A nanobody against the NEAT domain of Listeria hemin/hemoglobin-binding protein 1

A site that mixes hydrocarbon with charge poses a double problem: nonpolar groups gain from leaving water, whereas carboxylates need compensation for it. The site on the NEAT domain of hemin/hemoglobin-binding protein 1, from Listeria monocytogenes serovar 1/2a, was of this kind, with aromatic and aliphatic side chains alongside several aspartates. All structures and binding outcomes here were computed, with no experimental affinity data behind them.

Target sequence: LKDGTYSVDYTVIQGDSDSASMANDYFDKPATVTVNGGKSTVSLQVNHSKWITGLWVEGNAVSVTSKNASSDTRKVSFPVSTLSNPVNAKIKVDIDDDDLNYHHEYQIKLRFDEGSAKAL

Starting nanobody: EVQLVESGGGVVQPGGSLRLSCAASGFTFSYYALYWYRQAAGIERELIATIWPSGTINYVDSVKGRFTISRDNSENTMYLQMNSLRAEDTGLYYCARPEGPFDYDLYWGQGTLVTVSS

Predicted complex (target, then binder):
Amino acid sequence: LKDGTYSVDYTVIQGDSDSASMANDYFDKPATVTVNGGKSTVSLQVNHSKWITGLWVEGNAVSVTSKNASSDTRKVSFPVSTLSNPVNAKIKVDIDDDDLNYHHEYQIKLRFDEGSAKAL
Amino acid sequence: EVQLVESGGGVVQPGGSLRLSCAASGFTFSYYALYWYRQAAGIERELIATIWPSGTINYVDSVKGRFTISRDNSENTMYLQMNSLRAEDTGLYYCARPEGPFDYDLYWGQGTLVTVSS
Repeated sequence: LKDGTYSVDYTVIQGDSDSASMANDYFDKPATVTVNGGKSTVSLQVNHSKWITGLWVEGNAVSVTSKNASSDTRKVSFPVSTLSNPVNAKIKVDIDDDDLNYHHEYQIKLRFDEGSAKAL
Repeated sequence: EVQLVESGGGVVQPGGSLRLSCAASGFTFSYYALYWYRQAAGIERELIATIWPSGTINYVDSVKGRFTISRDNSENTMYLQMNSLRAEDTGLYYCARPEGPFDYDLYWGQGTLVTVSS
């Protein structure tokens, strides 16, 4: 992609397969991708932000660029090494409730649909 | 205890409609994705519709445009409105939810039978 800012569709897939992850619905689509000097930076929104307590992309914690407590969302930003292949990531899920004590980390990948890119 | 109870199945002519319900109890309903599956005789269960906590909905192609999934979190009930029914829609219809909000293993209801025949 040329330098610029794009809307890019993506899917969150399982770390060990091409099937969609159960986490996929918690990542809003599309993502915004900024290309500058051949380097890609992704910005996207996570819903159920209180549950998705950690996100690491290619081993690095994402930057939180904004939060909205009333909609329980946050926007995150992170560099990616490529848009052409699935990008390794990890999420942490923590839910503490009277009926549920659920704490897990999941390996996932982010699969960008580079052909869906639309200049903004 | 977790319970999922389907109802609304029956015998209907081709072209007809049925509305299935899945009444849920024993868990916080709004936390979970919910599924409808169906099983024709001699065939494995087939996922046909998903409704996510966000409200996102997915259908398989064979029911898209004919079936509508919905949920009412205040009533702890999921629905499947089935229109333009065909003989191949005959089967046992199950609701299901993941064991945990991000789990792949499922809790299942008992199923409700839908028979489409003239």

Numbering runs sequentially along each chain, not by an antibody scheme. Each step altered the reference, meaning the best design so far, and was compared with it.

1. The substitution p.Trp52Phe shrank a binder CDR2 ring that lay against target Met22 and Asp25. The variant was predicted to bind about equally well, and the reference stood. Phe52 kept only the Asp25 contact, while hydrogen bonds shifted elsewhere, suggesting that the larger ring was dispensable.

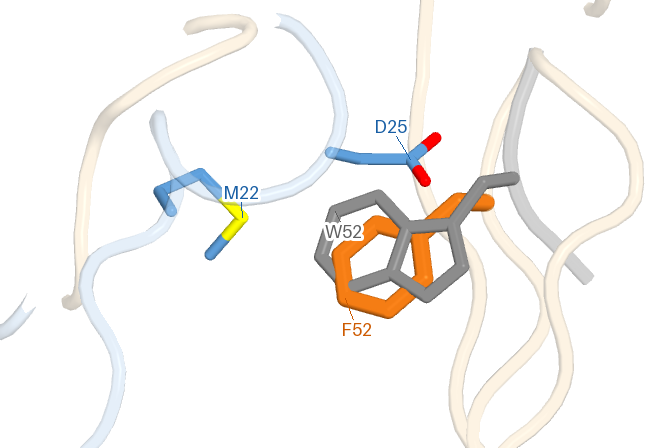
Close-up of p.Trp52Phe with target Met22 and Asp25, showing the old side chain in gray, the new in orange and target residues in blue. These views use one predicted model apiece and draw its polar contacts as dashes; a bond that most other predictions lack is treated as absent in the text.

2. In CDR3, p.Pro101Ile replaced a proline nestled against target Ile95, Leu100 and Tyr102. The computed outcome was a loss, so proline stayed. No reliable pose emerged to explain it, although the loop may have depended on proline's backbone constraint.

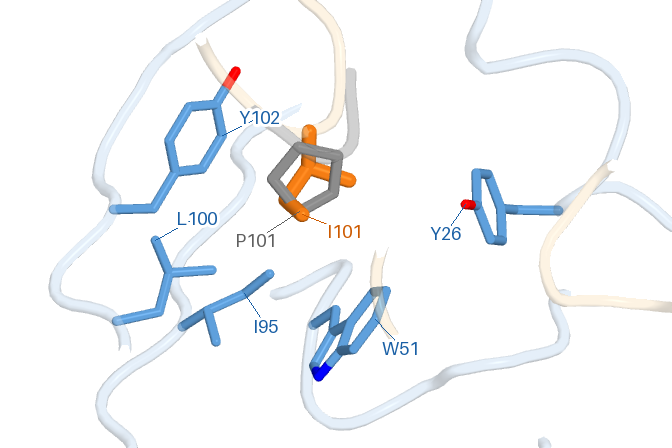
Close-up of p.Pro101Ile with target Tyr26, Trp51, Ile95, Leu100 and Tyr102.

3. Binder Thr56, changed by p.Thr56Tyr, had touched and hydrogen-bonded to target Asp25. Once the substitution was made, the modelled interaction was undermined, and it was discarded. The variant could not be placed with confidence; possibly tyrosine held its hydroxyl too far out to replace threonine's.

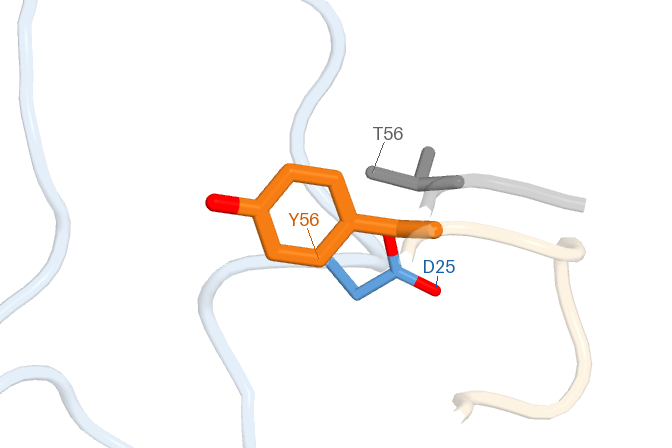
Close-up of p.Thr56Tyr with target Asp25.

4. The substitution p.Phe102Leu removed a binder ring surrounded by target Met22, Ala23, Tyr26, Trp51, Ile52, Val93, Tyr102 and Tyr106. According to the prediction, binding hardly differed, and phenylalanine was retained. Leucine lost Trp51 and Ile52 but kept the other contacts and a backbone hydrogen bond to target Tyr102. Aromaticity was apparently not essential in this pocket.

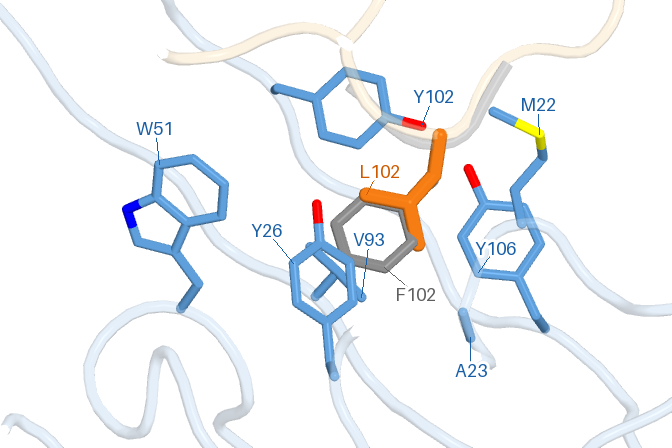
Close-up of p.Phe102Leu with target Met22, Ala23, Tyr26, Trp51, Val93, Tyr102 and Tyr106.

5. Next, p.Phe102Ile put leucine's isomer in place of the same enclosed ring. The binder was expected to bind far less tightly, and the reference stood. No dependable pose was obtained, but the contrast with leucine suggested that branching next to the backbone suited the pocket poorly.

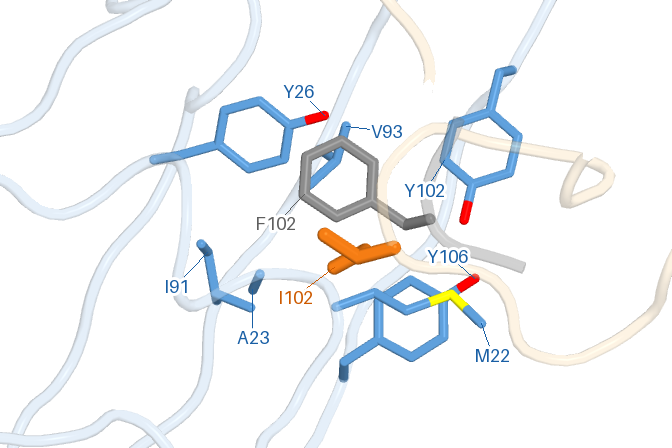
Close-up of p.Phe102Ile with target Met22, Ala23, Tyr26, Ile91, Val93, Tyr102 and Tyr106.

6. The substitution p.Thr56Arg exchanged the hydroxyl bonded to target Asp25 for a long, cationic side chain. The variant was predicted to bind better and became the reference. Arg56 lay against Asp25 and formed a salt bridge with it, so charge complementarity was the likely benefit.

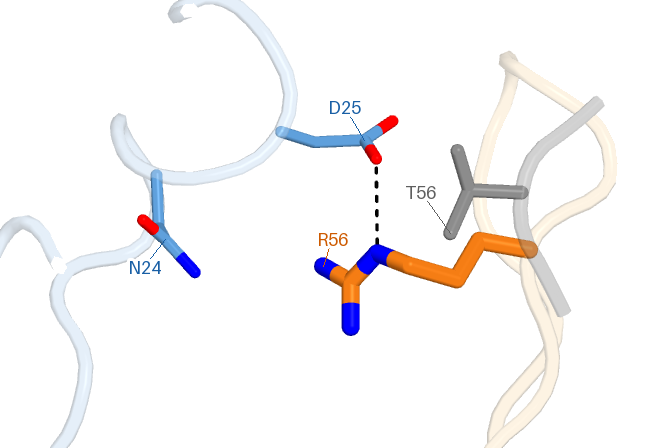
Close-up of p.Thr56Arg with target Asn24 and Asp25.

7. In p.Tyr32Phe + p.Asp103Val, the binder gave up a tyrosine that grazed target Leu100 and an aspartate that touched and hydrogen-bonded to target Tyr102. The computed outcome was a large loss, and neither was kept. The pose was uncertain. Valine could not have supplied that side-chain hydrogen bond, but the two effects were not separated.

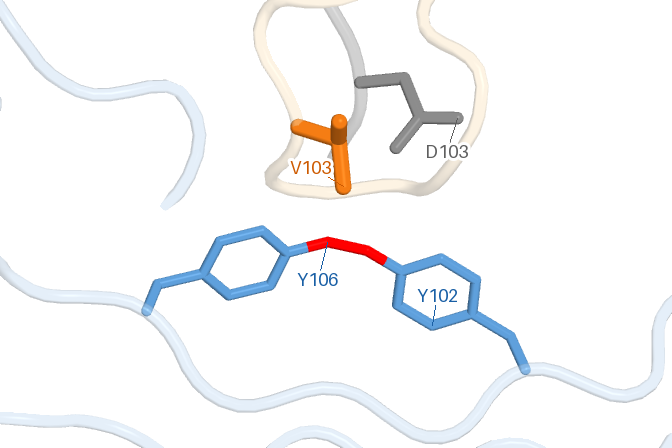
Close-up of p.Asp103Val with target Tyr102 and Tyr106.

8. The pair p.Trp52Phe + p.Pro53Val altered CDR2, where tryptophan had rested on target Met22 and Asp25, and proline had brushed Asp25 and Tyr26. The modelled interaction was strengthened, and both substitutions entered the reference. Phe52 contacted Asp25, while Val53 reached target His48. The neutral result of step 1 pointed toward valine or the combination, although valine was never tried alone.

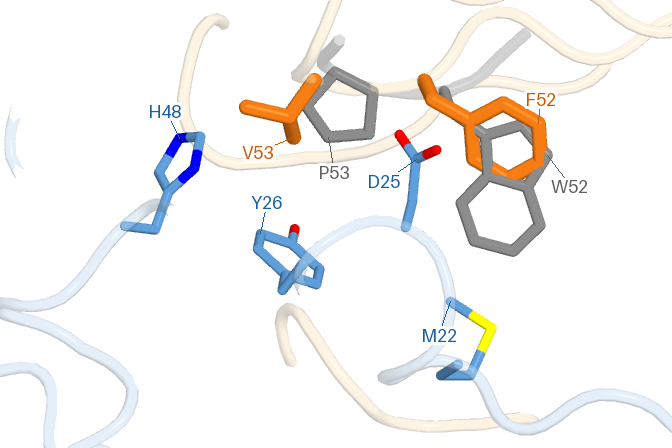
Close-up of p.Trp52Phe + p.Pro53Val with target Met22, Asp25, Tyr26 and His48.

9. With p.Phe102Met, a flexible thioether replaced the binder ring in the nonpolar pocket. According to the prediction, the variant bound far worse than the reference, and it was dropped. Methionine kept the backbone hydrogen bond but no longer packed against target Trp51, Ile52 or Tyr102. Leucine had shed the first two harmlessly, so lost Tyr102 packing or greater flexibility was a likelier cause. A new salt bridge from binder Arg56 to target Asp28 did not compensate.

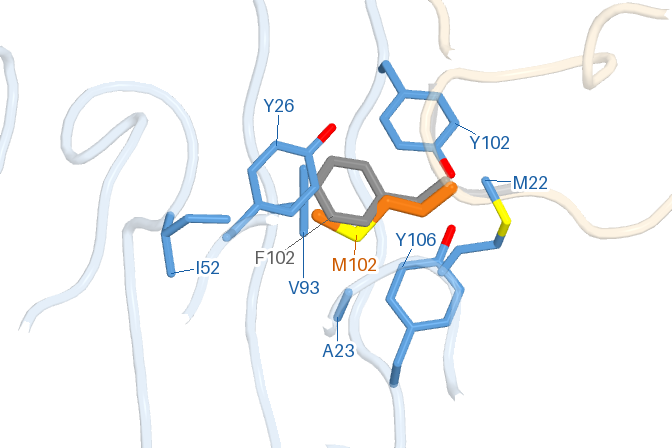
Close-up of p.Phe102Met with target Met22, Ala23, Tyr26, Ile52, Val93, Tyr102 and Tyr106.

10. The substitution p.Tyr104Pro removed a CDR3 tyrosine that leaned on target Gln14 and Met22 and hydrogen-bonded to the Met22 backbone. The binder was expected to bind much less tightly, so tyrosine stayed. Proline scarcely reached either residue, and binder Phe102 lost target Ile52. Both the missing phenol and an altered loop shape may have contributed.

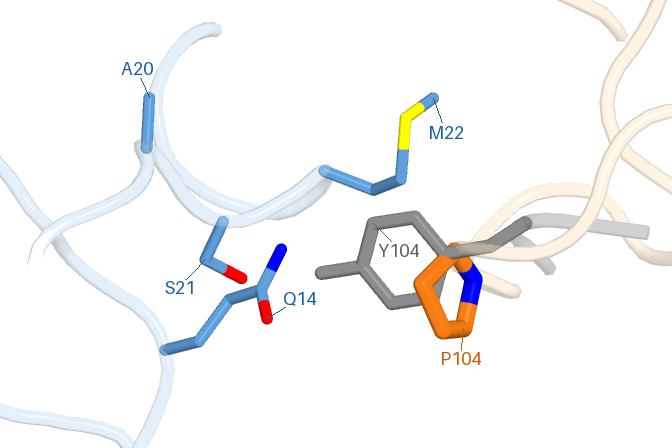
Close-up of p.Tyr104Pro with target Gln14, Ala20, Ser21 and Met22.

11. The pair p.Phe29Ile + p.Asp103Glu changed a CDR1 residue without persistent target contact and an aspartate then hydrogen-bonded to target Tyr102 and Tyr106. Predicted binding was about equal, and neither was adopted. Glu103 kept both bonds. Elsewhere, binder Tyr31 switched its hydrogen bond from target Asp97 to Asp99, binder Val53 gained contacts and Arg56 lost its salt bridge, changes that may have cancelled.

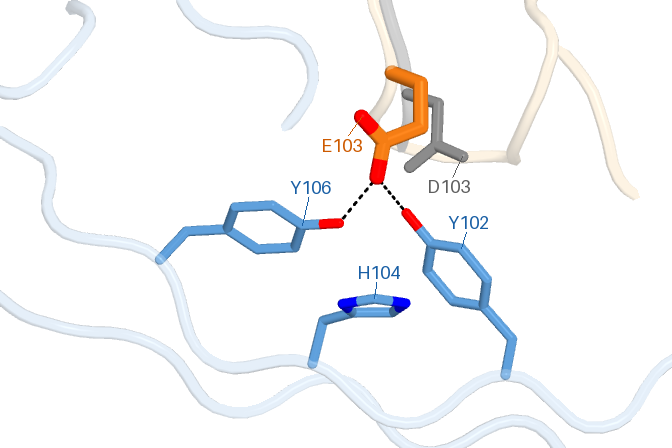
Close-up of p.Asp103Glu with target Tyr102, His104 and Tyr106.

12. In p.Ser54His + p.Gly100Leu, larger residues replaced a serine hydrogen-bonded to target Asp25 and a glycine that skimmed target Tyr102. The computed outcome was a heavy loss, leaving the reference unchanged. Crowding at either position was plausible, but there was no trustworthy pose to show it.

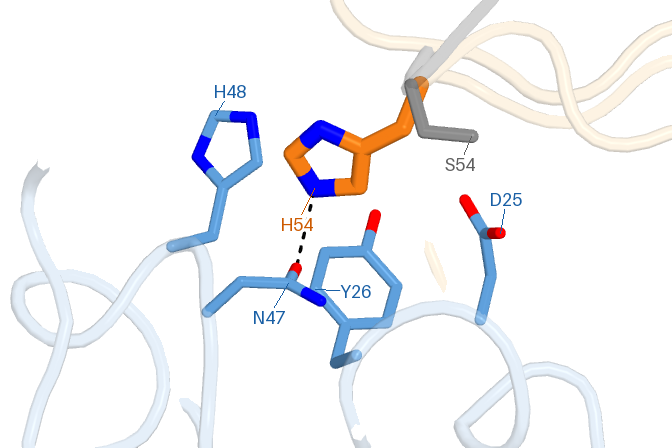
Close-up of p.Ser54His with target Asp25, Tyr26, Asn47 and His48.

13. The CDR1 pair p.Thr28Arg + p.Tyr32Val replaced a threonine hydrogen-bonded to target Asp99 and a tyrosine in slight contact with target Leu100. Once both were made, the modelled interaction was severely undermined, and they were discarded. Arg28 formed a salt bridge with Asp99, while Val32 made no lasting contact. Binder Pro101 lost target Leu100, and binder Phe102 lost target Trp51 and Ile52. Disturbed CDR3 packing perhaps outweighed the ion pair, though neither substitution could be blamed alone.

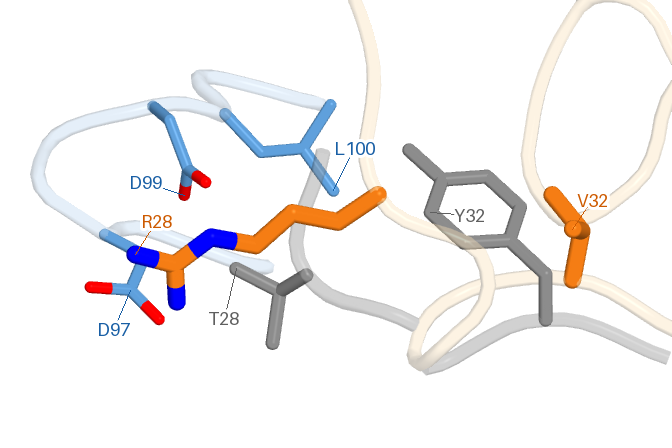
Close-up of p.Thr28Arg + p.Tyr32Val with target Asp97, Asp99 and Leu100.

14. The pair p.Tyr31Met + p.Phe102Ile replaced both the pocket phenylalanine and a tyrosine that touched target Trp51, Ile95 and Asp97, hydrogen-bonding to the last. According to the prediction, binding was far worse, and the reference stood. No pose could be assigned reliably. Isoleucine alone had sufficed for a large loss in step 5, so the effect of Met31 remained unknown.

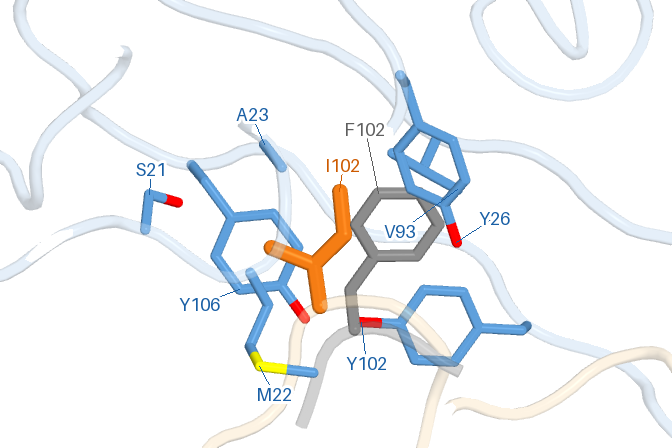
Close-up of p.Phe102Ile with target Ser21, Met22, Ala23, Tyr26, Val93, Tyr102 and Tyr106.

15. On its own, p.Asp103Glu lengthened a binder side chain that hydrogen-bonded to target Tyr102 and Tyr106 but packed only against the former. The binder was expected to bind more tightly and became the reference. Glu103 kept both bonds and lay against both rings, probably thanks to its extra methylene. In step 11, the accompanying p.Phe29Ile had apparently masked this benefit.

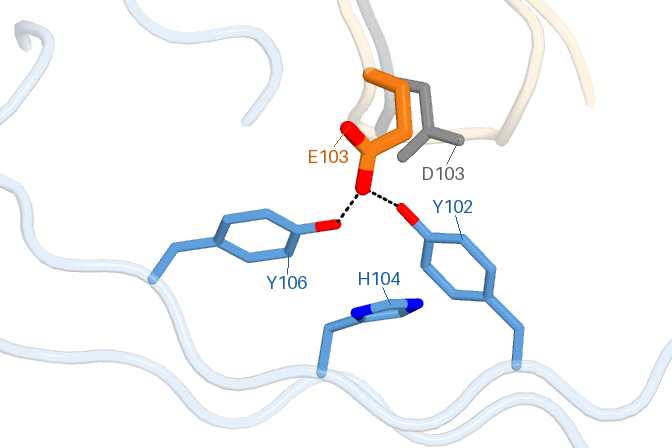
Close-up of p.Asp103Glu with target Tyr102, His104 and Tyr106.

16. The substitution p.Thr28Asp placed a carboxylate where threonine by then only grazed target Asp99. The variant was predicted to bind about equally well and was not retained. Asp28 sat near the like charge of Asp99, but water may have screened the repulsion at this peripheral position.

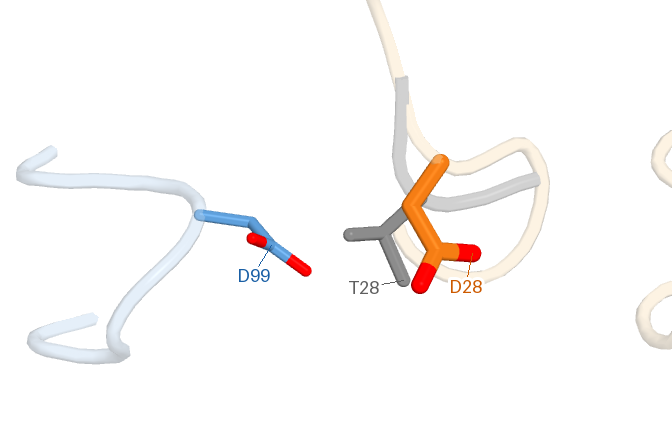
Close-up of p.Thr28Asp with target Asp99.

17. With p.Arg56Ser, a short hydroxyl side chain replaced the arginine paired with target Asp25. The computed outcome was a large loss, so arginine stayed. Serine hydrogen-bonded to Asp25, while binder Tyr31 and Phe102 lost some nonpolar contacts. As with threonine, a neutral donor seemed a poorer partner than a cation.

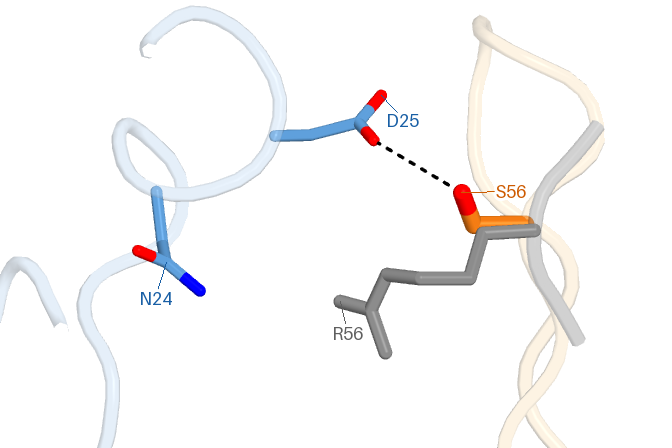
Close-up of p.Arg56Ser with target Asn24 and Asp25.

18. The substitution p.Val53His enlarged a binder residue that, in this reference, only brushed target Tyr26 and His48. The modelled interaction was weakened, and valine was kept. Histidine settled against target Asp25 and Tyr26, but binder Tyr31 and Pro101 lost target Ile95, and Glu103 stopped packing against target Tyr106. Closer local contact may have cost a better fit elsewhere.

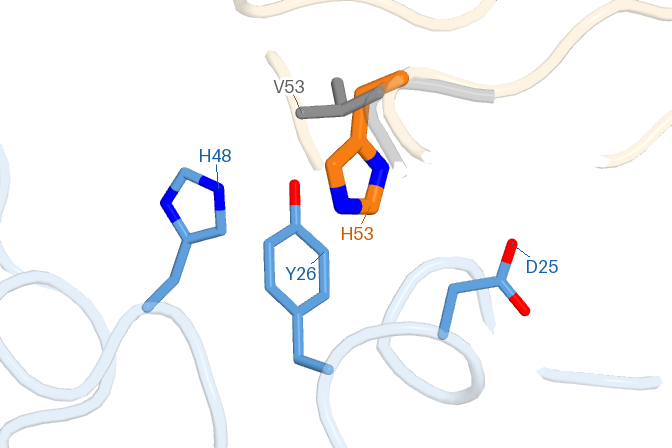
Close-up of p.Val53His with target Asp25, Tyr26 and His48.

The best design was that of step 15, carrying p.Trp52Phe + p.Pro53Val + p.Thr56Arg + p.Asp103Glu. It was predicted to bind far better than the starting nanobody, with moderate confidence in the modelled interface.

Final sequence: EVQLVESGGGVVQPGGSLRLSCAASGFTFSYYALYWYRQAAGIERELIATIFVSGRINYVDSVKGRFTISRDNSENTMYLQMNSLRAEDTGLYYCARPEGPFEYDLYWGQGTLVTVSS

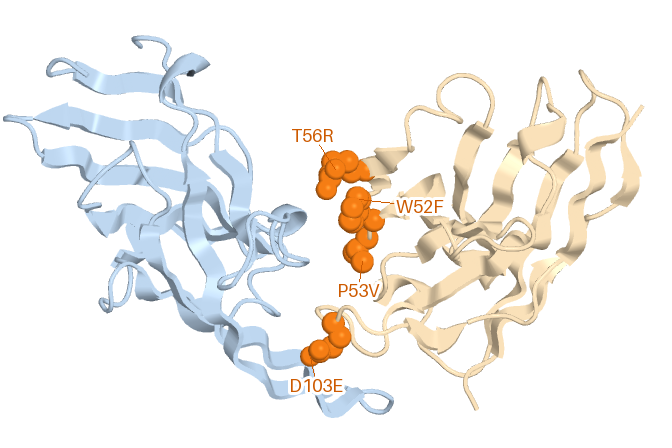
The final complex, with the target pale blue, the binder pale orange and side chains that differ from the start as orange spheres.

The predictions favored an interface centered on CDR3. Binder Phe102 filled the nonpolar pocket, with leucine a tolerated alternative. Around it, Pro101 covered target Ile95 and Leu100, Glu103 engaged target Tyr102 and Tyr106, and Tyr104 lay against target Gln14 and Met22. In CDR1, binder Tyr31 combined packing with a hydrogen bond to target Asp97, although it was never varied alone. In CDR2, target Asp25 was best served by a cation at binder position 56, alongside the Ser54 hydroxyl and the Phe52 and Val53 pair.

The predictions disfavored isoleucine or methionine at binder position 102, isoleucine at 101, proline at 104, tyrosine or serine at 56, and histidine at 53. Both pairs that altered binder Tyr32 also fared badly, as did enlarging Ser54 and Gly100 together. New contacts, even salt bridges, were generally not worth a loss of CDR3 packing.